Client: Which surface of the target, a DUF7768 domain-containing protein from Eubacteriales, does this antibody Fv cover?

Target: MLKKGMYYICSPLSASTKEEIQKNMLQARHYMESISQSFSCRAIAPHAYLPELLDDQSQRERSLGLAIGQVLLSWCDGLIVCGDVISSGMKKEIEAAEKKQIPIYFYRENRRGFYISTYRKQERKNEMQI

Starting design: VH: QVQLVESGGGLVKPGGSLRLSCAASGFTFSTYDMTWIRQAPGQGLEWVSYINSDGDETYYADSVKGRFTISRDNAKNSLFLQMNSLRVEDTAVYYCARYRALGRFDVWGQGTTVTVSS VL: DIQMTQSPSSLSASVGDRVTITCRASQSIMTIINWYQQKPGKAPKLLIYATDSLASGVPSRFSGSGSGTDFTLTISSLQPEDFATYYCQQFNEGSPITFGQGTRLEIK

Structure prediction before any mutation:
């Protein structure tokens, strides 16, 4: 269970088409809403909104967006990795969180809802022991 | 330079105990999660145990749970594995390794050999 | 637990060859694959992490790819120092870390 605080959503954004980028932005909003509604915390997904303000295809504006994300991450109590794949941008955010000693969590969905777990979890027994 | 050095291996009879140590240097030990990984003679790699940077989260492989205890002393840059009730199948080279995000082990020691034999 | 199956178990190749080693995971969801090289009498060395990211100091002739359950390590032009045993390793939320059984790459 997540402690009270602010959590950075780490999920895919960049893709070859605008349609795929928009799908990724909407999916990031879903993660933000699902996590914020289920826990006593605030999930933020800057990449879900920044492409409406900044041109992702402009190198200058992409650099600004990345810088904004790094500052917001440094204010967060955790980073939550979401999605089925880890993109190159996500790897950079995960490594930045590790360097800042910001806890890293994983989001997983199944038929009944979703789960949050730590990237350090090595065995199922700690979660399944009753 | 980044270095991990294991010690404390040896020959022990089944049911016996050993304590392995791992000395870290060249990096800020207290900010990294750590692991033990073993390799039986002529065999592959098996994860054994994990401890987070603060030492308050530990995990064990089912094959060693209840018998092995991982610990750390951040003031001494040291990682430990207390091995009790040793069995012949625990015979292996034991490596300490630095754990990184995405489940990777980026720095390994040279290993210490544990032989459990009657 | 997630089982990792490597193939082949061993192979012989010549300097300059292109070599491919395969690793199959028993589950596909959120599986992250790391690759290690181990020479006799030495500790393993991280080559590839997160499926396709090159670890620090690793030559660019090494590459990783794959998704779902099927992952590969490729050496584009084999060098004499590449003769070793290679292990894949999975990380998956909710499961213990496991390694493949290894692939021994030998000089022909």
């Amino acid at each position: 269970m997540l402690k009270k605080g602010m959590y950075y959503i780490c999920s895919p954004l960049s893709a070859s088409t605008k349609e795929e980028i928009q799908k990724n932005m909407l999916q990031a909003r879903h993660y933000m809403e699902s996590i914020s509604q289920s826990f006593s915390c605030r999930a933020i997904a800057p990449h879900a909104y920044l492409p409406e303000l900044l041109d992702d295809q402009s190198q200058r504006e992409r650099s600004l967006g990345l810088a904004i994300g790094q500052v917001l991450l440094s204010w967060c109590d955790g980073l939550i990795v979401c999605g089925d794949v880890i993109s190159s941008g996500m790897k950079k955010e995960i490594e930045a969180a590790e360097k800042k000693q910001i806890p890293i969590y994983f989001y997983r969905e199944n038929r009944r809802g979703f789960y949050i777990s730590t990237y350090r979890k090595q065995e199922r027994k700690n979660e399944m022991q009753i | 330079q980044v270095q991990l050095v294991e010690s404390g291996g040896g020959l022990v009879k089944p049911g016996g105990s050993l304590r392995l140590s791992c000395a870290a240097s060249g990096f800020t030990f207290s900010t990294y999660d750590m692991t033990w990984i073993r390799q039986a003679p002529g065999q592959g790699l098996e994860w054994v145990s994990y401890i987070n940077s603060d030492g308050d989260e530990t995990y064990y492989a089912d094959s060693v749970k209840g018998r092995f205890t991982i610990s750390r002393d951040n003031a001494k840059n040291s990682l430990f594995l207390q091995m009790n009730s040793l069995r012949v199948e625990d015979t292996a080279v034991y490596y300490c390794a630095r754990y990184r995000a995405l489940g990777r082990f980026d720095v390994w020691g040279q290993g210490t050999t544990v032989t459990v034999s009657s | 637990d997630i089982q990792m199956t490597q193939s082949p178990s061993s192979l012989s190749a010549s300097v300059g060859d292109r070599v491919t080693i395969t690793c199959r995971a028993s589950q596909s969801i959120m599986t992250i694959i790391n690759w290690y090289q181990q020479k006799p009498g030495k500790a393993p060395k991280l080559l590839i992490y997160a499926t396709d990211s090159l670890a620090s100091g690793v030559p660019s002739r090494f590459s990783g790819s794959g998704s779902g359950t099927d992952f590969t390590l490729t050496i584009s032009s084999l060098q004499p120092e590449d003769f070793a045993t290679y292990y894949c390793q999975q990380f998956n939320e909710g499961s213990p870390i496991t390694f493949g059984q290894g692939t021994r790459l030998e000089i022909k």

Consultant: It covers a helix, neighbouring strands and loops, and a charged stretch near the C-terminus. No experimental data stand behind these structures or outcomes; all are predictions.

Numbering sequentially along each chain, heavy-chain CDR-H3 meets the target's helix at Lys91, Ile94 and Glu98. Light-chain CDR-L3 covers target Phe106, Arg108 and Tyr119, while heavy-chain Asp33 pairs with target Arg120. This design is our initial reference.

Client: How does heavy-chain R100N affect the bound state?

Consultant: The bound state is predicted to be greatly destabilised. Arg100 lies against target Glu98 and forms a salt bridge, whereas the variant has no reliable pose. Shorter, neutral asparagine probably cannot replace that pairing.

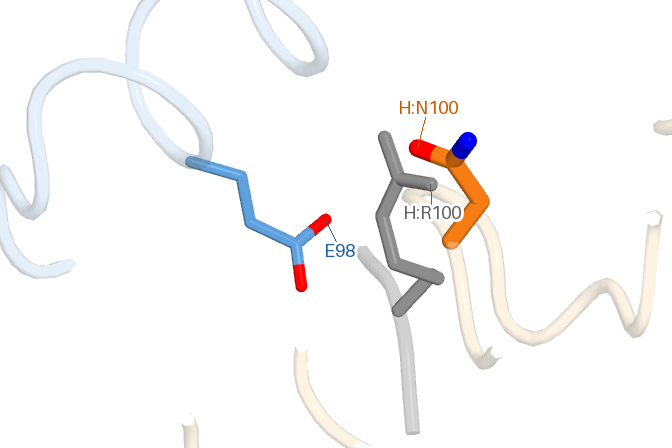
Heavy-chain R100N beside target Glu98, with the old side chain gray, the new one orange and target residues blue. Throughout, dashed lines are the polar contacts of just the one model drawn; the text counts only contacts that most of the models share.

Client: Does heavy-chain A101G sacrifice binding strength?

Consultant: Yes, much predicted strength is lost. Ala101 touches target Glu98 and hydrogen-bonds to it through the backbone; with glycine, no convincing complex emerges. Removing the methyl may cost packing and loosen CDR-H3.

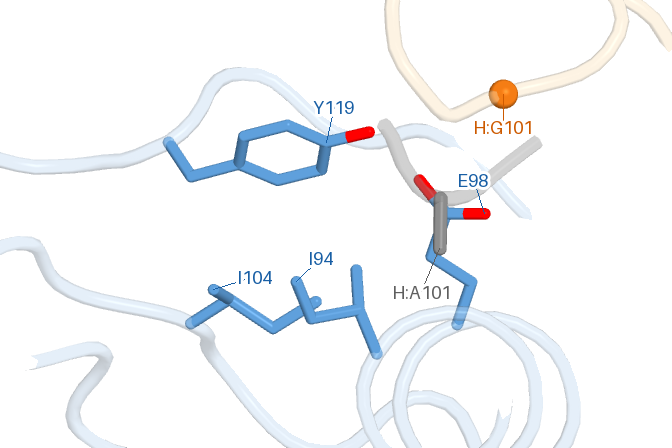
Heavy-chain A101G with target Ile94, Glu98, Ile104 and Tyr119.

Client: Is heavy-chain R100A with light-chain F91Y bad news?

Consultant: Yes, predicted binding suffers badly, and the pose is uncertain. Alanine removes the charge facing target Glu98, while tyrosine adds a hydroxyl where Phe91 meets target Phe106 and Tyr119. Given R100N, losing arginine could suffice, so F91Y cannot be judged separately.

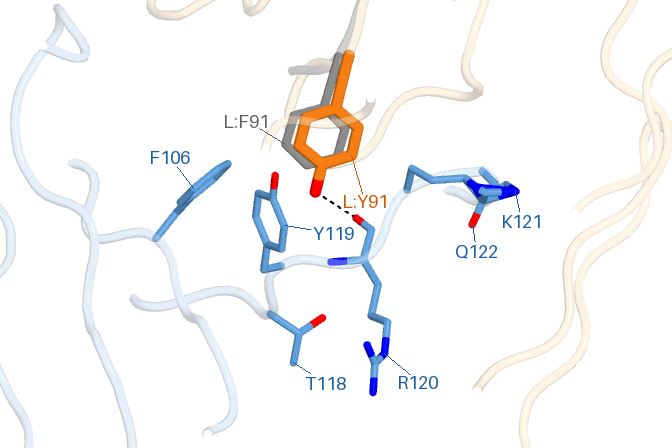
Light-chain F91Y near target Phe106 and Tyr119.

Client: Could light-chain M30D weaken the interaction?

Consultant: Yes, it is expected to weaken it greatly. Met30 in CDR-L1 only grazes target Asp84 and Ile86, yet the variant cannot be placed confidently. Those slight contacts explain little, though repulsion from Asp84 is plausible.

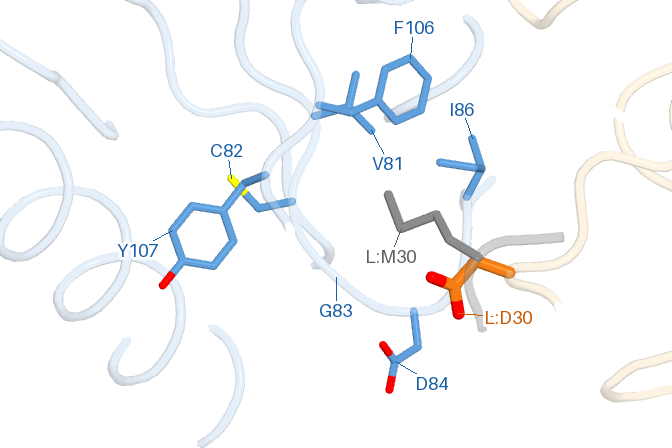
Light-chain M30D, laid onto the reference pose, near target Asp84, Ile86 and Phe106.

Client: Do light-chain G94D and I97H together improve or spoil binding?

Consultant: Neither, by prediction, so the reference stays. Both CDR-L3 positions start with marginal contacts. Asp94 gains a salt bridge to target Arg108 and a hydrogen bond to Tyr115, and His97 hydrogen-bonds to target Arg120. Heavy-chain Tyr59 loses target Glu123, and the cost of stripping water from polar groups may also offset the gains.

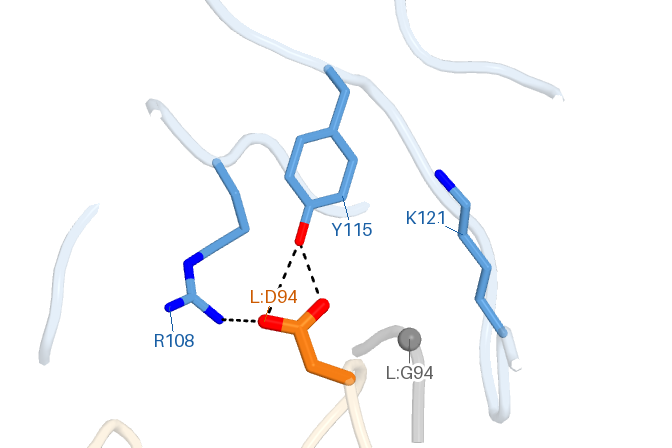
Light-chain G94D with target Arg108, Tyr115 and Lys121.

Client: Is light-chain S53T likely to strengthen binding?

Consultant: No, it is predicted to be neutral and is not kept. Serine and threonine, both small and polar, merely brush target Lys91 from CDR-L2.

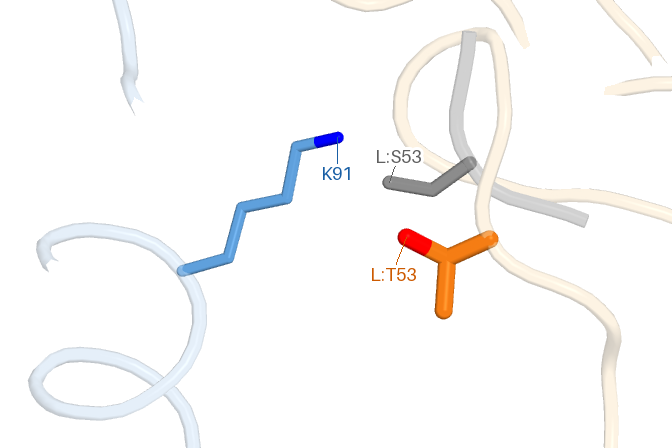
Light-chain S53T beside target Lys91.

Client: What does heavy-chain E57D do to the bound state?

Consultant: Its computed stability is essentially unaltered, and the reference stands. Glu57 in CDR-H2 has no lasting target contact here, and aspartate keeps the charge while only skimming target Lys121.

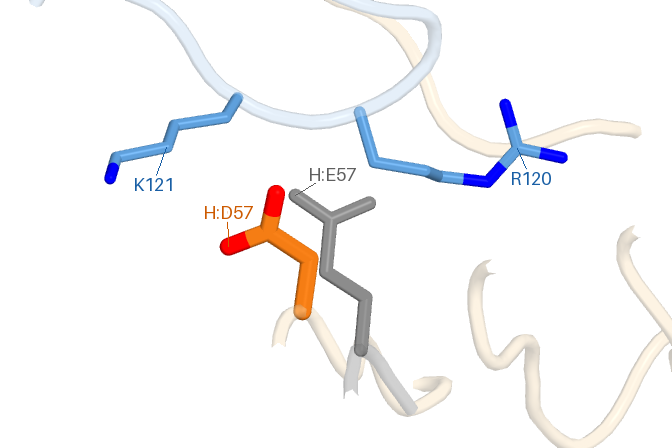
Heavy-chain E57D near target Arg120 and Lys121.

Client: Does heavy-chain L102R with R104Q sacrifice strength?

Consultant: Yes, predicted strength falls sharply, leaving no trustworthy pose. Leu102 rests on target Lys91 and Ile94, and Arg104 lies at the fringe of target Glu95 and Glu98. Placing positive charge beside lysine could hurt, as could removing it near the acids; this step cannot separate them.

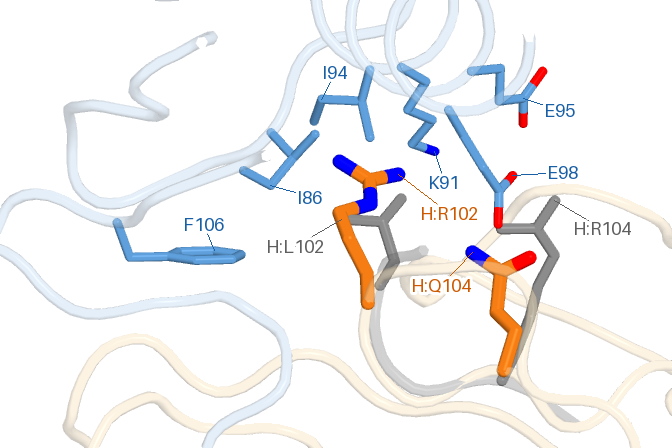
Heavy-chain L102R and R104Q, laid onto the reference pose, with target Lys91, Ile94, Glu95 and Glu98.

Client: Is light-chain S95H bad news for binding?

Consultant: No, the prediction is neutral, and serine stays. Ser95 grazes target Lys121 and Gln122, and histidine grazes only Gln122, suggesting neither contributes much.

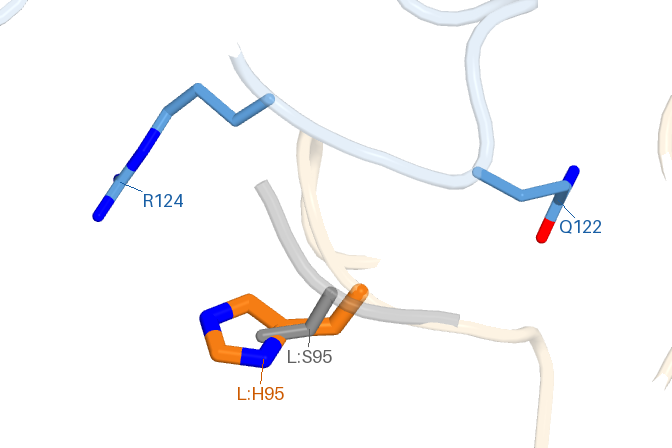
Light-chain S95H near target Gln122 and Arg124.

Client: Could light-chain T31E with P96Y weaken the interaction?

Consultant: Unlikely; the pair is predicted to strengthen it, giving a new reference. Thr31 has no steady contact, but Glu31 touches target Val85 and makes a backbone-to-backbone hydrogen bond with Asp84. Tyr96 gives up proline's contact with target Gln122. Elsewhere, light-chain Asn92 gains a hydrogen bond to target Arg108, and heavy-chain Tyr59 leaves target Glu123. Anchoring CDR-L1 may help, but neither edit is tested alone.

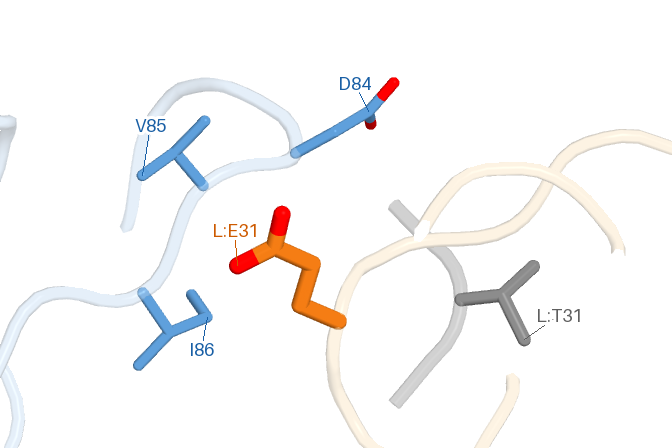
Light-chain T31E, with the old binder laid onto the new pose, beside target Asp84, Val85 and Ile86.

Client: Does heavy-chain L102F tend to improve or spoil binding?

Consultant: It tends to spoil predicted binding, so leucine stays. Phenylalanine retains target Lys91 and Ile94 and adds Glu95 and Tyr119. The extra contacts do not explain the loss; perhaps the rigid ring fits less comfortably against the helix.

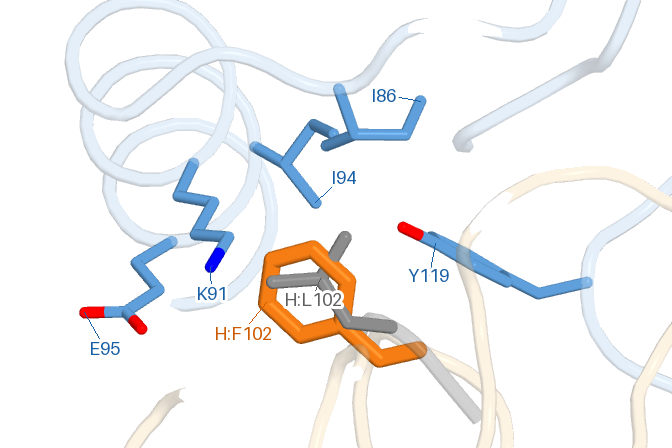
Heavy-chain L102F among target Lys91, Ile94, Glu95 and Tyr119.

Client: Is light-chain E93P likely to strengthen binding?

Consultant: Yes, that is the prediction, and it joins the reference. Glu93 at this point touches target Tyr115 and forms a salt bridge with Arg108; proline instead sits against target Phe106. Nonpolar packing and a stiffer CDR-L3 may outweigh the lost charge pair.

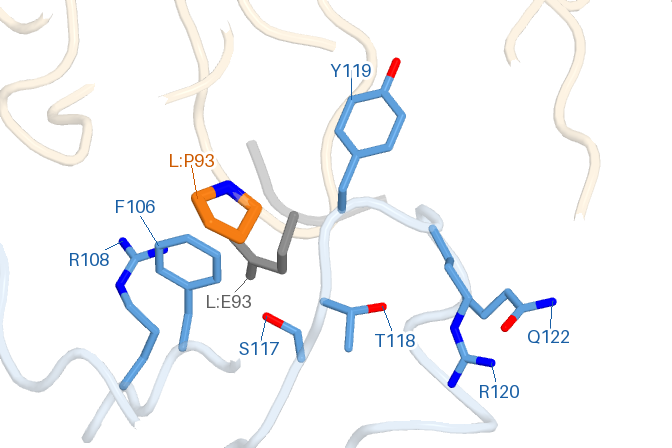
Light-chain E93P near target Phe106 and Arg108.

Client: How does heavy-chain Y59D affect the bound state?

Consultant: Its modelled stability is about the same, so the edit is dropped. Tyr59 in CDR-H2 now leans on target Arg120. Aspartate scarcely reaches it and forms no salt bridge despite the complementary charge.

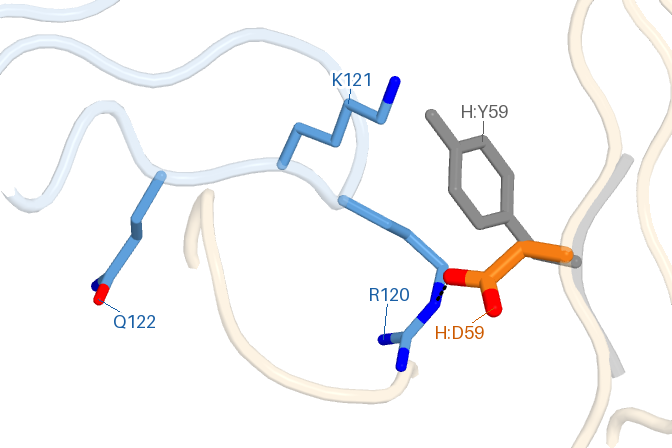
Heavy-chain Y59D with target Arg120, Lys121 and Gln122.

Client: Does heavy-chain Y59N sacrifice strength?

Consultant: No, predicted strength is preserved, and the reference is unchanged. Asparagine trades the ring's packing on target Arg120 for glancing contacts from Arg120 to Glu123. Both replacements suggest the ring is dispensable.

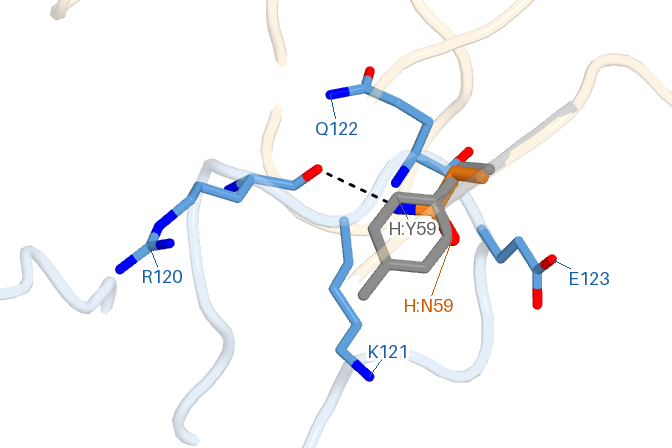
Heavy-chain Y59N beside target Arg120 through Glu123.

Client: Is heavy-chain Y50P bad news?

Consultant: No, good news: predicted binding rises, and this becomes the reference. Tyr50 in CDR-H2 contacts target Tyr119, whereas proline contacts Arg120. Heavy-chain Asp33 and Trp47 now settle against Tyr119, with Asp33 also hydrogen-bonding to it, although light-chain Ser53 loses a hydrogen bond to target Lys91. Removing the bulky ring may let its neighbours close around Tyr119.

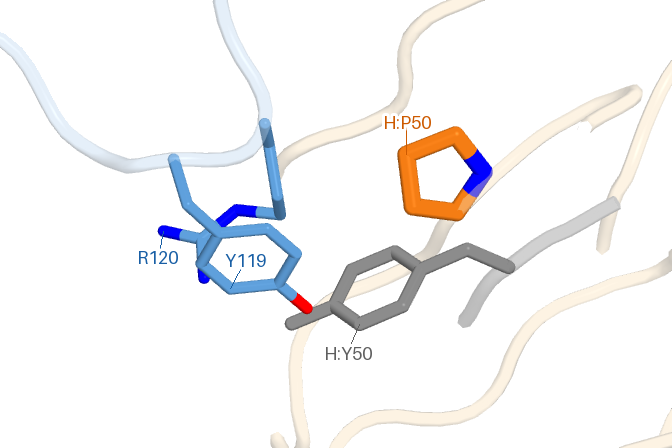
Heavy-chain Y50P with target Tyr119 and Arg120.

Client: Could light-chain A50E weaken the interaction?

Consultant: Yes, it is expected to, so alanine stays. Both residues touch target Lys91 and hydrogen-bond to it through the backbone, and glutamate adds no salt bridge. Despite gains elsewhere, heavy-chain Asn52, Ala101 and Leu102 lose packing against target Arg120, Glu98 and Lys91, respectively. The larger side chain may shift the interface.

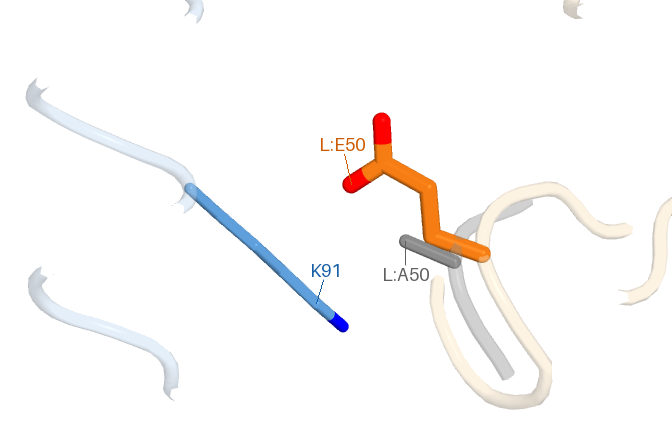
Light-chain A50E beside target Lys91.

Client: Does heavy-chain D33L with light-chain S53K improve or spoil binding?

Consultant: The pair spoils predicted binding and is not kept. Leu33 still touches target Tyr119 but loses aspartate's hydrogen bond to it and salt bridge to Arg120, and nearby contacts rearrange. Lys53 presses against target Lys91, which serine only brushes. Lost polar bonds or adjacent positive charges could be responsible.

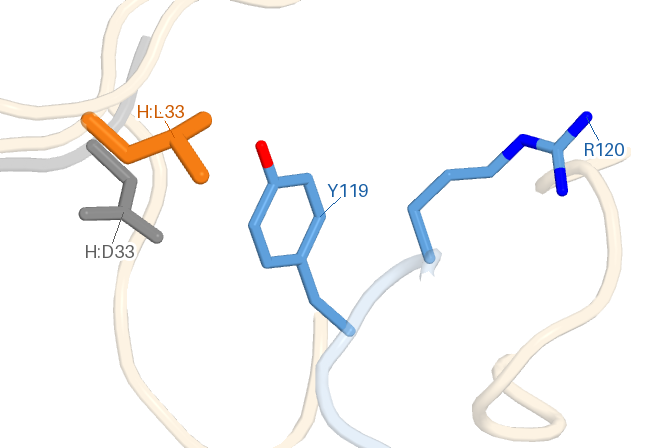
Heavy-chain D33L with target Tyr119 and Arg120.

Client: Which design comes out best overall?

Consultant: The one carrying light-chain T31E, E93P and P96Y with heavy-chain Y50P. Its predicted binding is far better than the starting design's, and its interface is confidently modelled.

Final design: VH: QVQLVESGGGLVKPGGSLRLSCAASGFTFSTYDMTWIRQAPGQGLEWVSPINSDGDETYYADSVKGRFTISRDNAKNSLFLQMNSLRVEDTAVYYCARYRALGRFDVWGQGTTVTVSS VL: DIQMTQSPSSLSASVGDRVTITCRASQSIMEIINWYQQKPGKAPKLLIYATDSLASGVPSRFSGSGSGTDFTLTISSLQPEDFATYYCQQFNPGSYITFGQGTRLEIK

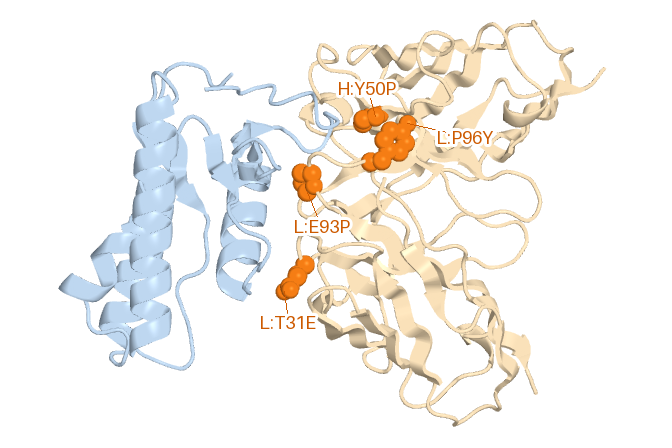
The final complex, with the target pale blue, the binder pale orange and side chains that differ from the start as orange spheres.

Client: What does this target want from a binder?

Consultant: Along the helix, the predictions favor heavy-chain Arg100 and Ala101 against target Glu98, and a medium-sized aliphatic residue, heavy-chain Leu102, against target Ile94. Target Lys91 suits small light-chain Ala50, with light-chain Asp52 supplying the countercharge.

Around target Phe106 they favor nonpolar light-chain Met30, Phe91 and Pro93, while light-chain Glu31 offers its backbone to target Asp84. Target Tyr119 and Arg120 appear to suit acidic heavy-chain Asp33 beside compact Pro50.

They argue against removing the charge at heavy-chain 100, placing glycine at 101 or enlarging 102, and against acids at light-chain 30 or 50. Heavy-chain 57 and 59 and light-chain 95 tolerate the edits tried, but extra contacts alone do not assure stronger predicted binding.